How can a binder grip a surface where nonpolar patches lie among charged side chains and exposed backbone? This site on acylphosphatase poses that problem to a nanobody, which must cover the greasy parts while finding partners for the polar ones. The structures here are predicted, and the binding verdicts are computed from their interfaces rather than measured.

Target sequence: MTKALRINVTGRVQGVGFRYTAQQKASRLRLTGWVRNERDGSVEIRAEGEPEQLAALLDWLEAGGPPCSRISRIDHFPVEPQGTFSRFSVEY

Starting nanobody: QVQLVESGGGLVQAGGSLRLSCVVSGSDLSIYNVGWYRQAPGKQRELVAAIPSDDRTHYVDSVKGRFTISKDNAKKTVYLQMNSLKPEDTADYFCNLWQWGRVGGDVWGQGTQVTVSS

Here is the predicted structure of the unmutated complex.
């Protein structure tokens, strides 16, 4: 059953290739949605897909995420799937 | 088995206030992240505010400065104080309770209706 999460990541996460690396990881996990930079310096992710694949994305972030980033906090929020995404993209 | 019951909804004039309560039974509240969500007619449920287990609150932009989420672990209750209400805040309000990494294991309440008249 498809689920969806909003994920907020704080730390040294902008300007370090985070969004590109997260896009690649989420795509390999067959997740759809998006990743974007927020004005407060955080990175926001919306991810939709199977619960196991969403959990794998969270595990990857908890393990440090993109190699050039330094994550200090991860929050996730259950949300309803929109069902409108065909891929995982970078948004502005 | 964890259950959530929302209360405190009602009809209120624009500019008014309401306080919603979400009572949690079947577990300790302190180990969970809890959020308030709302669903306007014909729309999906959307996050409004959340209070993670470490109490670092989160709000969506549309309610920031007007709504306050809080909790009382002893009473197993999560609150949403809603001030300066607007007609666009009209919705069914739900609480949801989840733990880190437990995707699909979240629990919803039945909801409480808030109607804001102009």
């Amino acid at each position: 059953m498809t689920k969806a999460l909003r994920i907020n990541v704080t730390g040294r996460v902008q300007g370090v290739g985070f969004r590109y690396t997260a896009q690649q990881k989420a795509s390999r996990l067959r997740l759809t949605g998006w990743v974007r930079n927020e004005r407060d310096g955080s990175v926001e992710i919306r991810a939709e897909g199977e619960p196991e694949q969403l959990a794998a994305l969270l595990d990857w972030l908890e393990a440090g995420g993109p190699p050039c980033s330094r994550i200090s906090r991860i929050d996730h929020f259950p949300v309803e799937p929109q069902g409108t995404f065909s891929r995982f993209s970078v948004e502005y | 088995q964890v259950q959530l019951v929302e209360s405190g909804g009602g009809l209120v004039q624009a500019g008014g206030s309401l306080r919603l309560s979400c009572v949690v039974s079947g577990s300790d509240l302190s180990i969970y992240n809890v959020g308030w969500y709302r669903q306007a007619p014909g729309k999906q449920r959307e996050l409004v505010a959340a209070i993670p287990s470490d109490d670092r609150t989160h709000y969506v932009d549309s309610v920031k400065g007007r709504f306050t989420i809080s909790k009382d672990n002893a009473k197993k209750t999560v609150y949403l104080q809603m001030n300066s209400l607007k007609p666009e805040d009209t919705a069914d309000y739900f609480c949801n309770l989840w733990q880190w990494g437990r995707v699909g294991g979240d629990v919803w309440g039945q909801g409480t209706q808030v109607t804001v008249s102009s």

Numbering runs sequentially along each chain, not by an antibody scheme. Initially, the nanobody's framework meets target Phe77, Pro78, Glu80 and Pro81. Its CDR2 loop lies by target Arg73 and Phe77, while CDR3 reaches across target His76 to a helical face around Leu58. Each variant is made from, and compared with, the best design so far, called the parent.

## Positions 100 and 101

What does p.Trp100Gly with p.Gly101Val do to binding?

Predicted binding weakens, so the parent stays. Binder Trp100 lies against target Leu58, Glu62, Ile74 and His76 and hydrogen-bonds to Glu62, whereas glycine offers only a backbone hydrogen bond to His76. The pose shifts, and Val101 takes over target Pro51, Leu54 and Ala55 from binder Val103. That exchange probably does little to replace the missing ring.

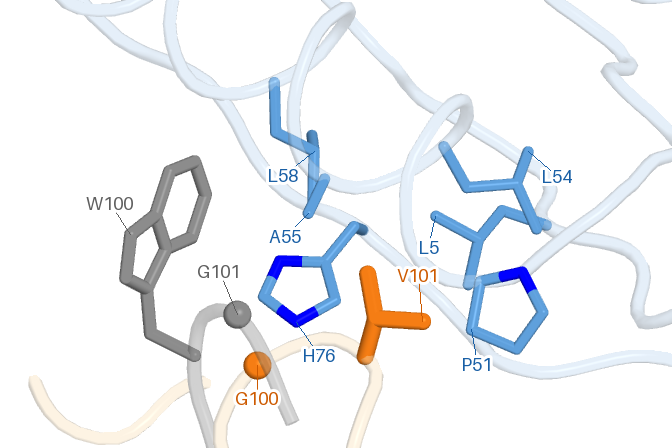
The swaps p.Trp100Gly and p.Gly101Val, with the old binder overlaid on the new pose, show old side chains in gray, new in orange, and target residues including Pro51, Leu58 and His76 in blue. These views use one predicted model apiece and draw its polar contacts as dashes; the text goes by what most predictions agree on, which may be fewer bonds.

## Positions 99 and 100

What verdict does p.Gln99Tyr with p.Trp100Val earn?

Unfavourable: modelled binding falls sharply, and the pair is dropped. Binder residue 99 only grazes target His76 either way. Val100 keeps His76 but loses target Leu58, Glu62 and Ile74, suggesting that a small nonpolar side chain cannot span this patch.

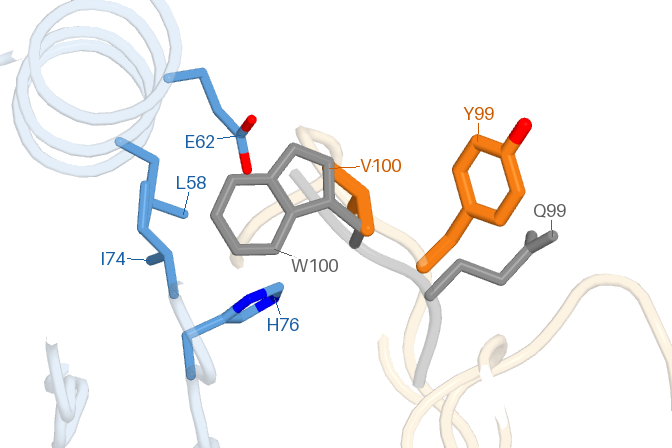
The swaps p.Gln99Tyr and p.Trp100Val appear with target Leu58, Glu62, Ile74 and His76.

## Positions 54 and 98

Does p.Asp54His with p.Trp98Tyr improve on the parent?

No, predicted binding declines steeply. Binder residue 54 still touches target Arg73 but loses its salt bridge. Tyr98 keeps target His76, Phe77 and Pro78 and adds Leu5, trading a hydrogen bond to the His76 backbone for another to that residue. Binder Trp100 also loses its bond to target Glu62. Either swap could be responsible, and neither is kept.

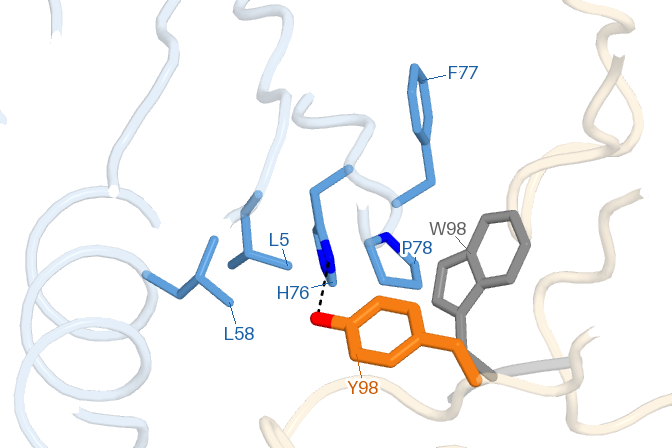
The swap p.Trp98Tyr is shown with target Leu5, His76, Phe77 and Pro78.

## Positions 99 and 101

Where does p.Gln99Lys with p.Gly101Lys belong: stronger, weaker or unchanged?

Stronger, by prediction, and this variant becomes the parent. Binder Gly101 hardly reaches the helix, but Lys101 rests on target Leu58 and forms salt bridges with Asp59 and Glu62. Lysine's hydrocarbon stem and charged tip suit such a mixed surface. Binder residue 99 still only brushes target His76, making Lys101 the likelier contributor, though neither swap is tested alone.

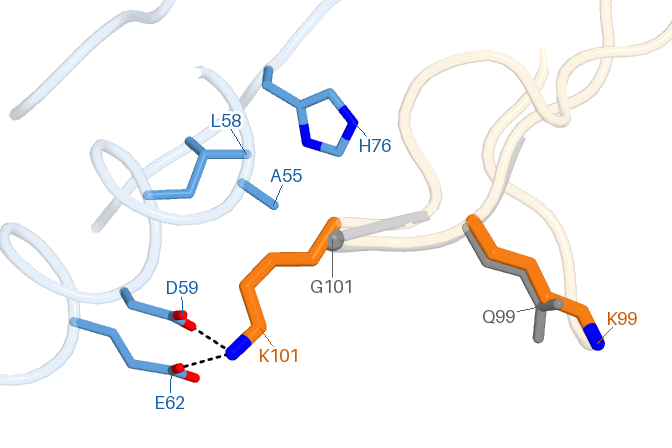
The swaps p.Gln99Lys and p.Gly101Lys appear with target Leu58, Asp59, Glu62 and His76.

## Aspartate at 53

What consequence does p.Ser53Asp have?

Essentially none for predicted binding, so serine stays. Binder Ser53 has no consistent partner here, and aspartate only skims target Arg73. A salt bridge appears between binder Arg56 and target Asp75 without evident benefit.

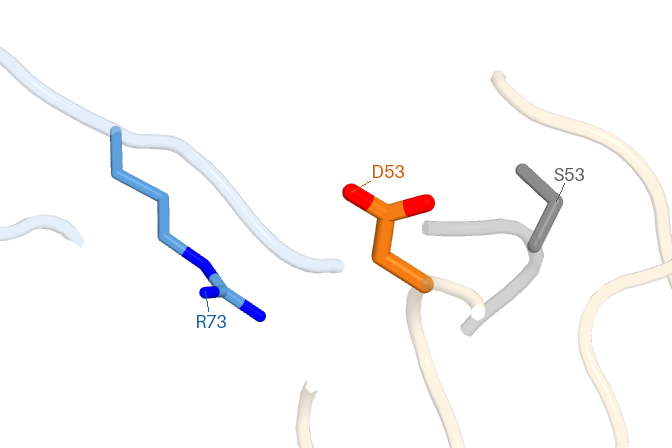
The swap p.Ser53Asp is drawn with target Arg73.

## Leucine at 106

How should p.Asp106Leu be judged?

Unfavourably: computed binding goes down, and aspartate stays. Both side chains sit against target Pro78, which might seem a natural partner for leucine. However, binder Tyr37 loses its packing on that proline, and binder Val103 exchanges target Lys3 for Leu5, so the swap may unsettle other contacts.

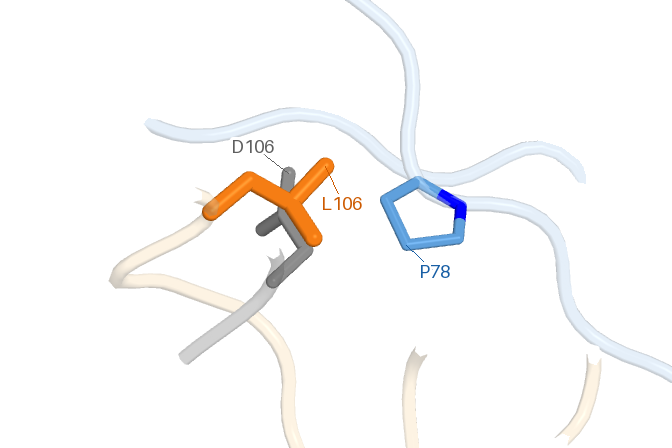
The swap p.Asp106Leu is shown with target Pro78.

## Position 96

Compared with the parent, does p.Asn96Ser bind better?

Yes, predicted binding improves, and the swap is carried forward. Both asparagine and serine make only glancing contact with target Pro78, so the contacts do not explain the gain.

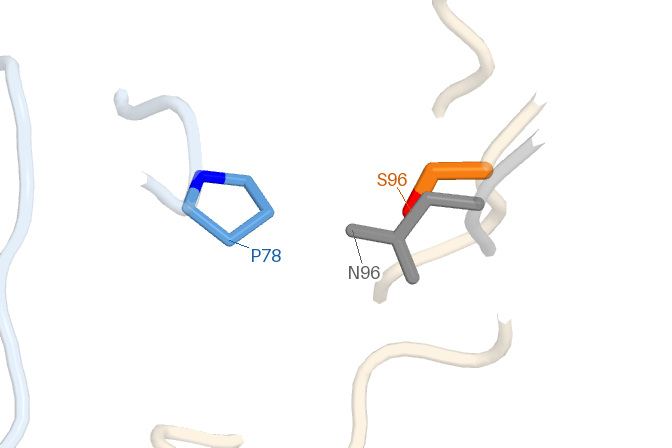
The swap p.Asn96Ser appears with target Pro78.

## Arginine at 53

Is the p.Ser53Arg variant stronger, weaker or unchanged?

Its modelled binding is about unchanged, and the parent stays. In this parent, binder Ser53 hydrogen-bonds to target Arg73. Arginine bonds to Arg73 through its own backbone and also to the backbone of target Ile74, but the added bonding brings no clear advantage.

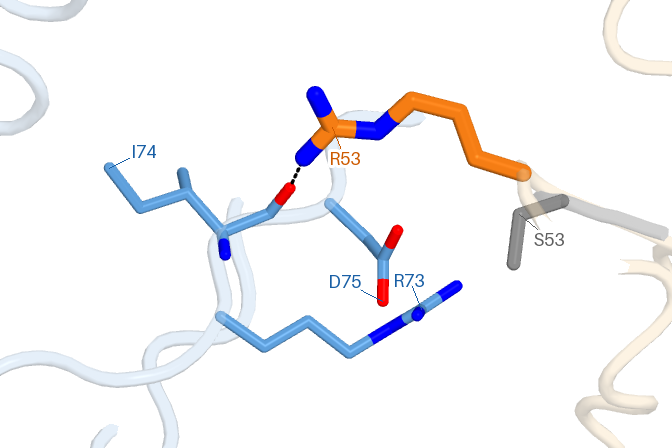
The swap p.Ser53Arg is drawn with target Arg73, Ile74 and Asp75.

## Isoleucine at 106

What happens to binding with p.Asp106Ile?

It is predicted to become much weaker, so the swap is discarded. Isoleucine meets target Pro78 as aspartate does, leaving the drop unexplained by contacts. Together with the leucine result, it suggests that this binder position prefers a polar or charged side chain.

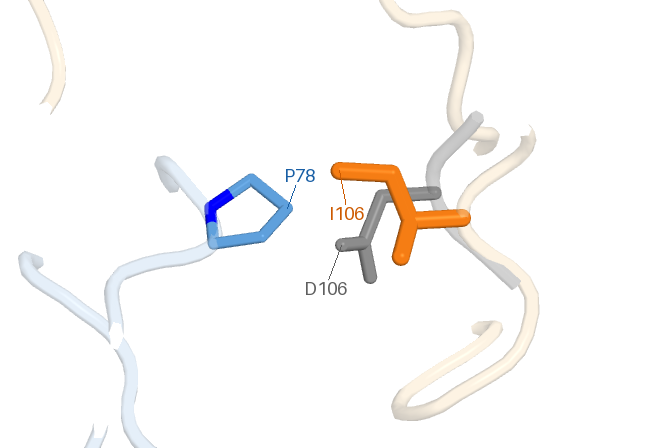
The swap p.Asp106Ile is shown with target Pro78.

## Positions 55 and 56

What is the verdict on p.Asp55Glu with p.Arg56Lys?

Neutral: computed binding is roughly flat, and neither is adopted. Binder Asp55 has a salt bridge to target Arg73, while glutamate finds no lasting partner. Lys56 behaves like arginine, lying against the similarly charged Arg73 and pairing with target Asp75. The bridge from position 55 thus appears dispensable.

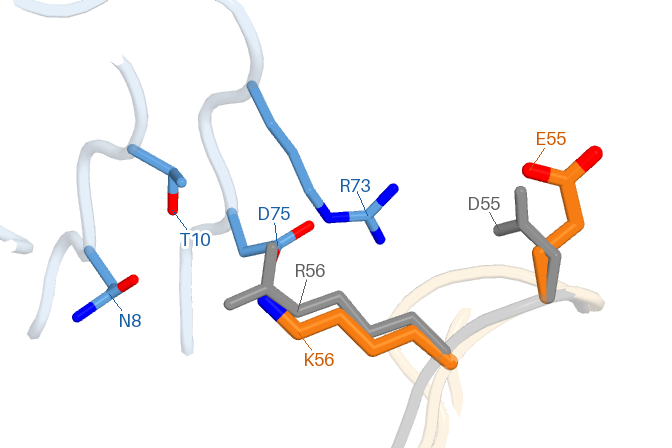
The swaps p.Asp55Glu and p.Arg56Lys appear with target Asn8, Thr10, Arg73 and Asp75.

## Positions 52 and 100

Is p.Pro52Tyr with p.Trp100Leu an improvement?

No, expected binding is far weaker, and the parent stands. Binder Tyr52 keeps target Asp75 and bonds to the His76 backbone, but both it and binder Ala50 lose target Phe77. Leu100 scarcely reaches target Glu62 and His76, and binder Lys101 loses target Leu58 and Asp59. With both patches disturbed, the cost cannot be assigned to one swap.

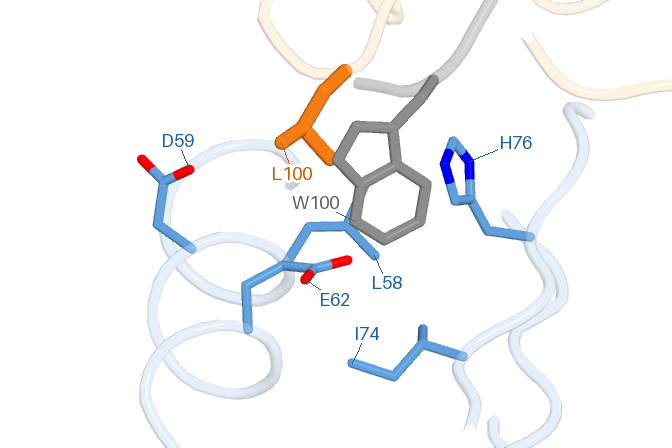
The swap p.Trp100Leu is drawn with target Leu58, Asp59, Glu62, Ile74 and His76.

## Positions 55 and 103

Does p.Asp55Gln with p.Val103Met count as stronger, weaker or unchanged?

Weaker in the prediction, so both are dropped. Binder Gln55 gives up the salt bridge to target Arg73. Met103 keeps target Pro51 and Leu54 but trades Lys3 for Leu5. Since losing that bridge is tolerated in the Glu55 variant, the longer methionine is the more plausible cause, though this is unproven.

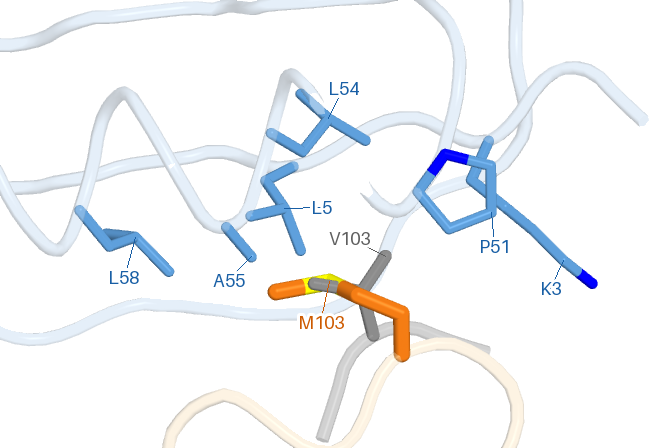
The swap p.Val103Met is shown with target Lys3, Leu5, Pro51 and Leu54.

## Positions 52 and 53

What effect does p.Pro52Ile with p.Ser53Asp have?

Predicted binding strengthens, making this the new parent. Like proline, binder Ile52 contacts target Asp75 and Phe77, while Asp53 loses serine's hydrogen bond to target Arg73. Binder Trp108 gains target Pro78, and binder Arg45 loses its salt bridge to target Glu80. Asp53 alone is neutral in an earlier parent, hinting that isoleucine fits better, although the swaps may act together.

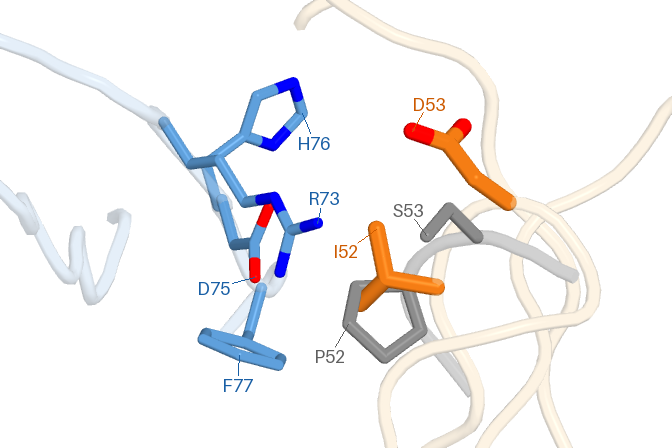
The swaps p.Pro52Ile and p.Ser53Asp appear with target Arg73, Asp75, His76 and Phe77.

## Position 100

How does p.Trp100Asn rate?

Unfavourably: modelled binding drops, and tryptophan stays. Asparagine merely grazes target His76, giving up Leu58, Ile74 and the hydrogen bond to Glu62. Binder Lys101 also loses target Leu58 and a backbone bond to His76, though it gains packing against Glu62. This lone swap suggests that the large ring both covers the patch and supports its neighbour.

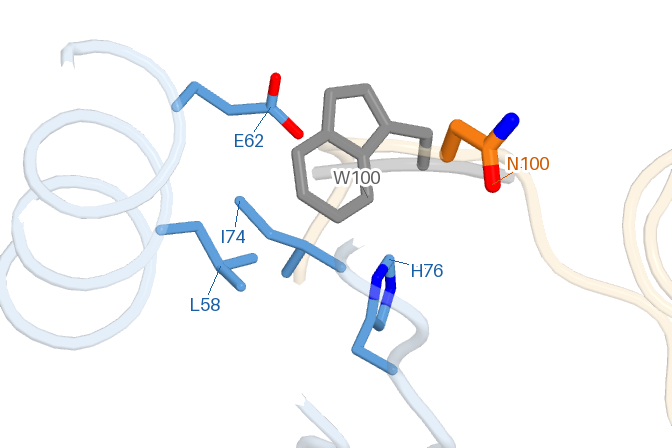
The swap p.Trp100Asn is drawn with target Leu58, Glu62, Ile74 and His76.

## Position 52

Does p.Ile52Val improve binding over the parent?

No, predicted binding is on a par, and isoleucine remains. Both branched side chains rest against target Asp75 and Phe77, so isoleucine's extra carbon seems to matter little.

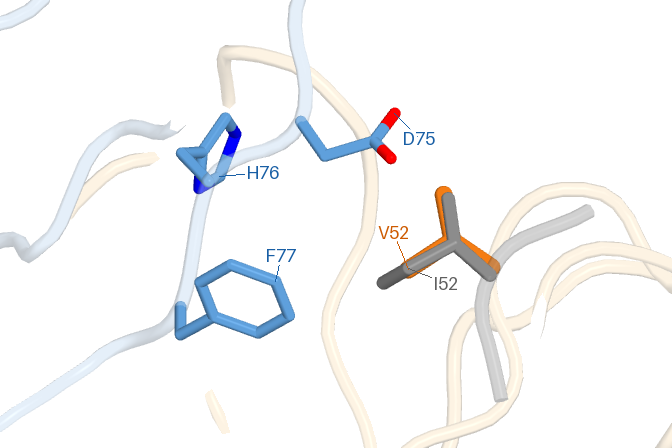
The swap p.Ile52Val is shown with target Asp75, His76 and Phe77.

## Position 56

Which describes p.Arg56Pro: stronger, weaker or unchanged?

Weaker, as computed, so arginine is retained. Binder Arg56 lies against target Arg73 and forms a salt bridge with Asp75, whereas proline holds no stable contact. Removing the like-charge pairing apparently fails to repay those losses, and proline may also constrain the loop.

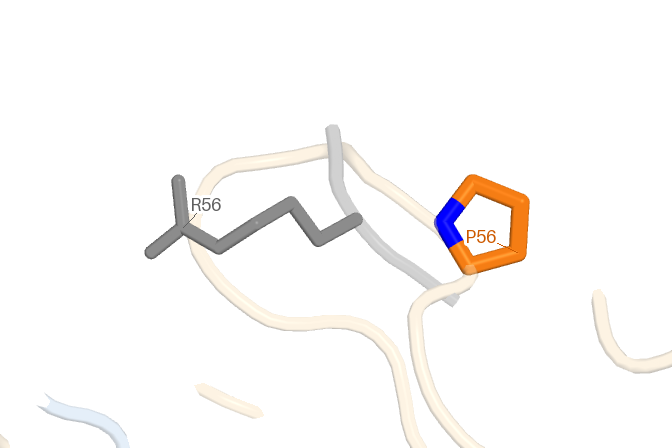
The swap p.Arg56Pro is shown with the old binder overlaid on the new pose.

## The resulting design

Which design comes out best?

It carries p.Pro52Ile, p.Ser53Asp, p.Asn96Ser, p.Gln99Lys and p.Gly101Lys. It is predicted to bind far better than the start, and its interface is modelled with confidence.

Final sequence: QVQLVESGGGLVQAGGSLRLSCVVSGSDLSIYNVGWYRQAPGKQRELVAAIIDDDRTHYVDSVKGRFTISKDNAKKTVYLQMNSLKPEDTADYFCSLWKWKRVGGDVWGQGTQVTVSS

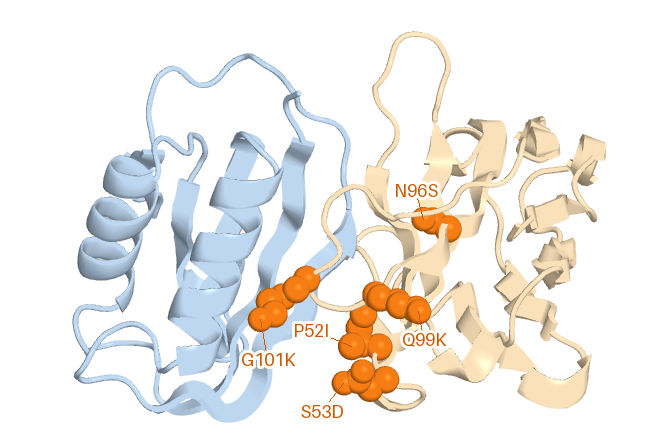
The whole final complex shows the target in pale blue and the binder in pale orange, with changed side chains as orange spheres.

## What does this target want from a binder?

In CDR3, the predictions favour tryptophan at binder position 100, spanning target Leu58, Glu62, Ile74 and His76. Every variant with a smaller residue there fares worse, though only asparagine is tested alone. They also favour the lysine pair at 99 and 101, with Lys101 reaching target Asp59 and Glu62, and serine at 96 for reasons unclear. Binder Trp98 along the target strand and Val103 on the helix look worth keeping, although both are only changed in paired swaps.

In CDR2, the models favour isoleucine or valine at 52, against target Asp75 and Phe77, and a positive side chain at 56 to pair with Asp75. Binder position 53 tolerates either charge. The untested framework contacts complete the interface: binder Leu47 and His58 meet target Phe77, binder Tyr37 and Trp108 meet Pro78, and binder Gln44 and Arg45 hold the loop around Glu80.

The predictions argue against shrinking binder residue 100, putting proline at 56, or replacing Asp106 with leucine or isoleucine, even though it faces a nonpolar proline.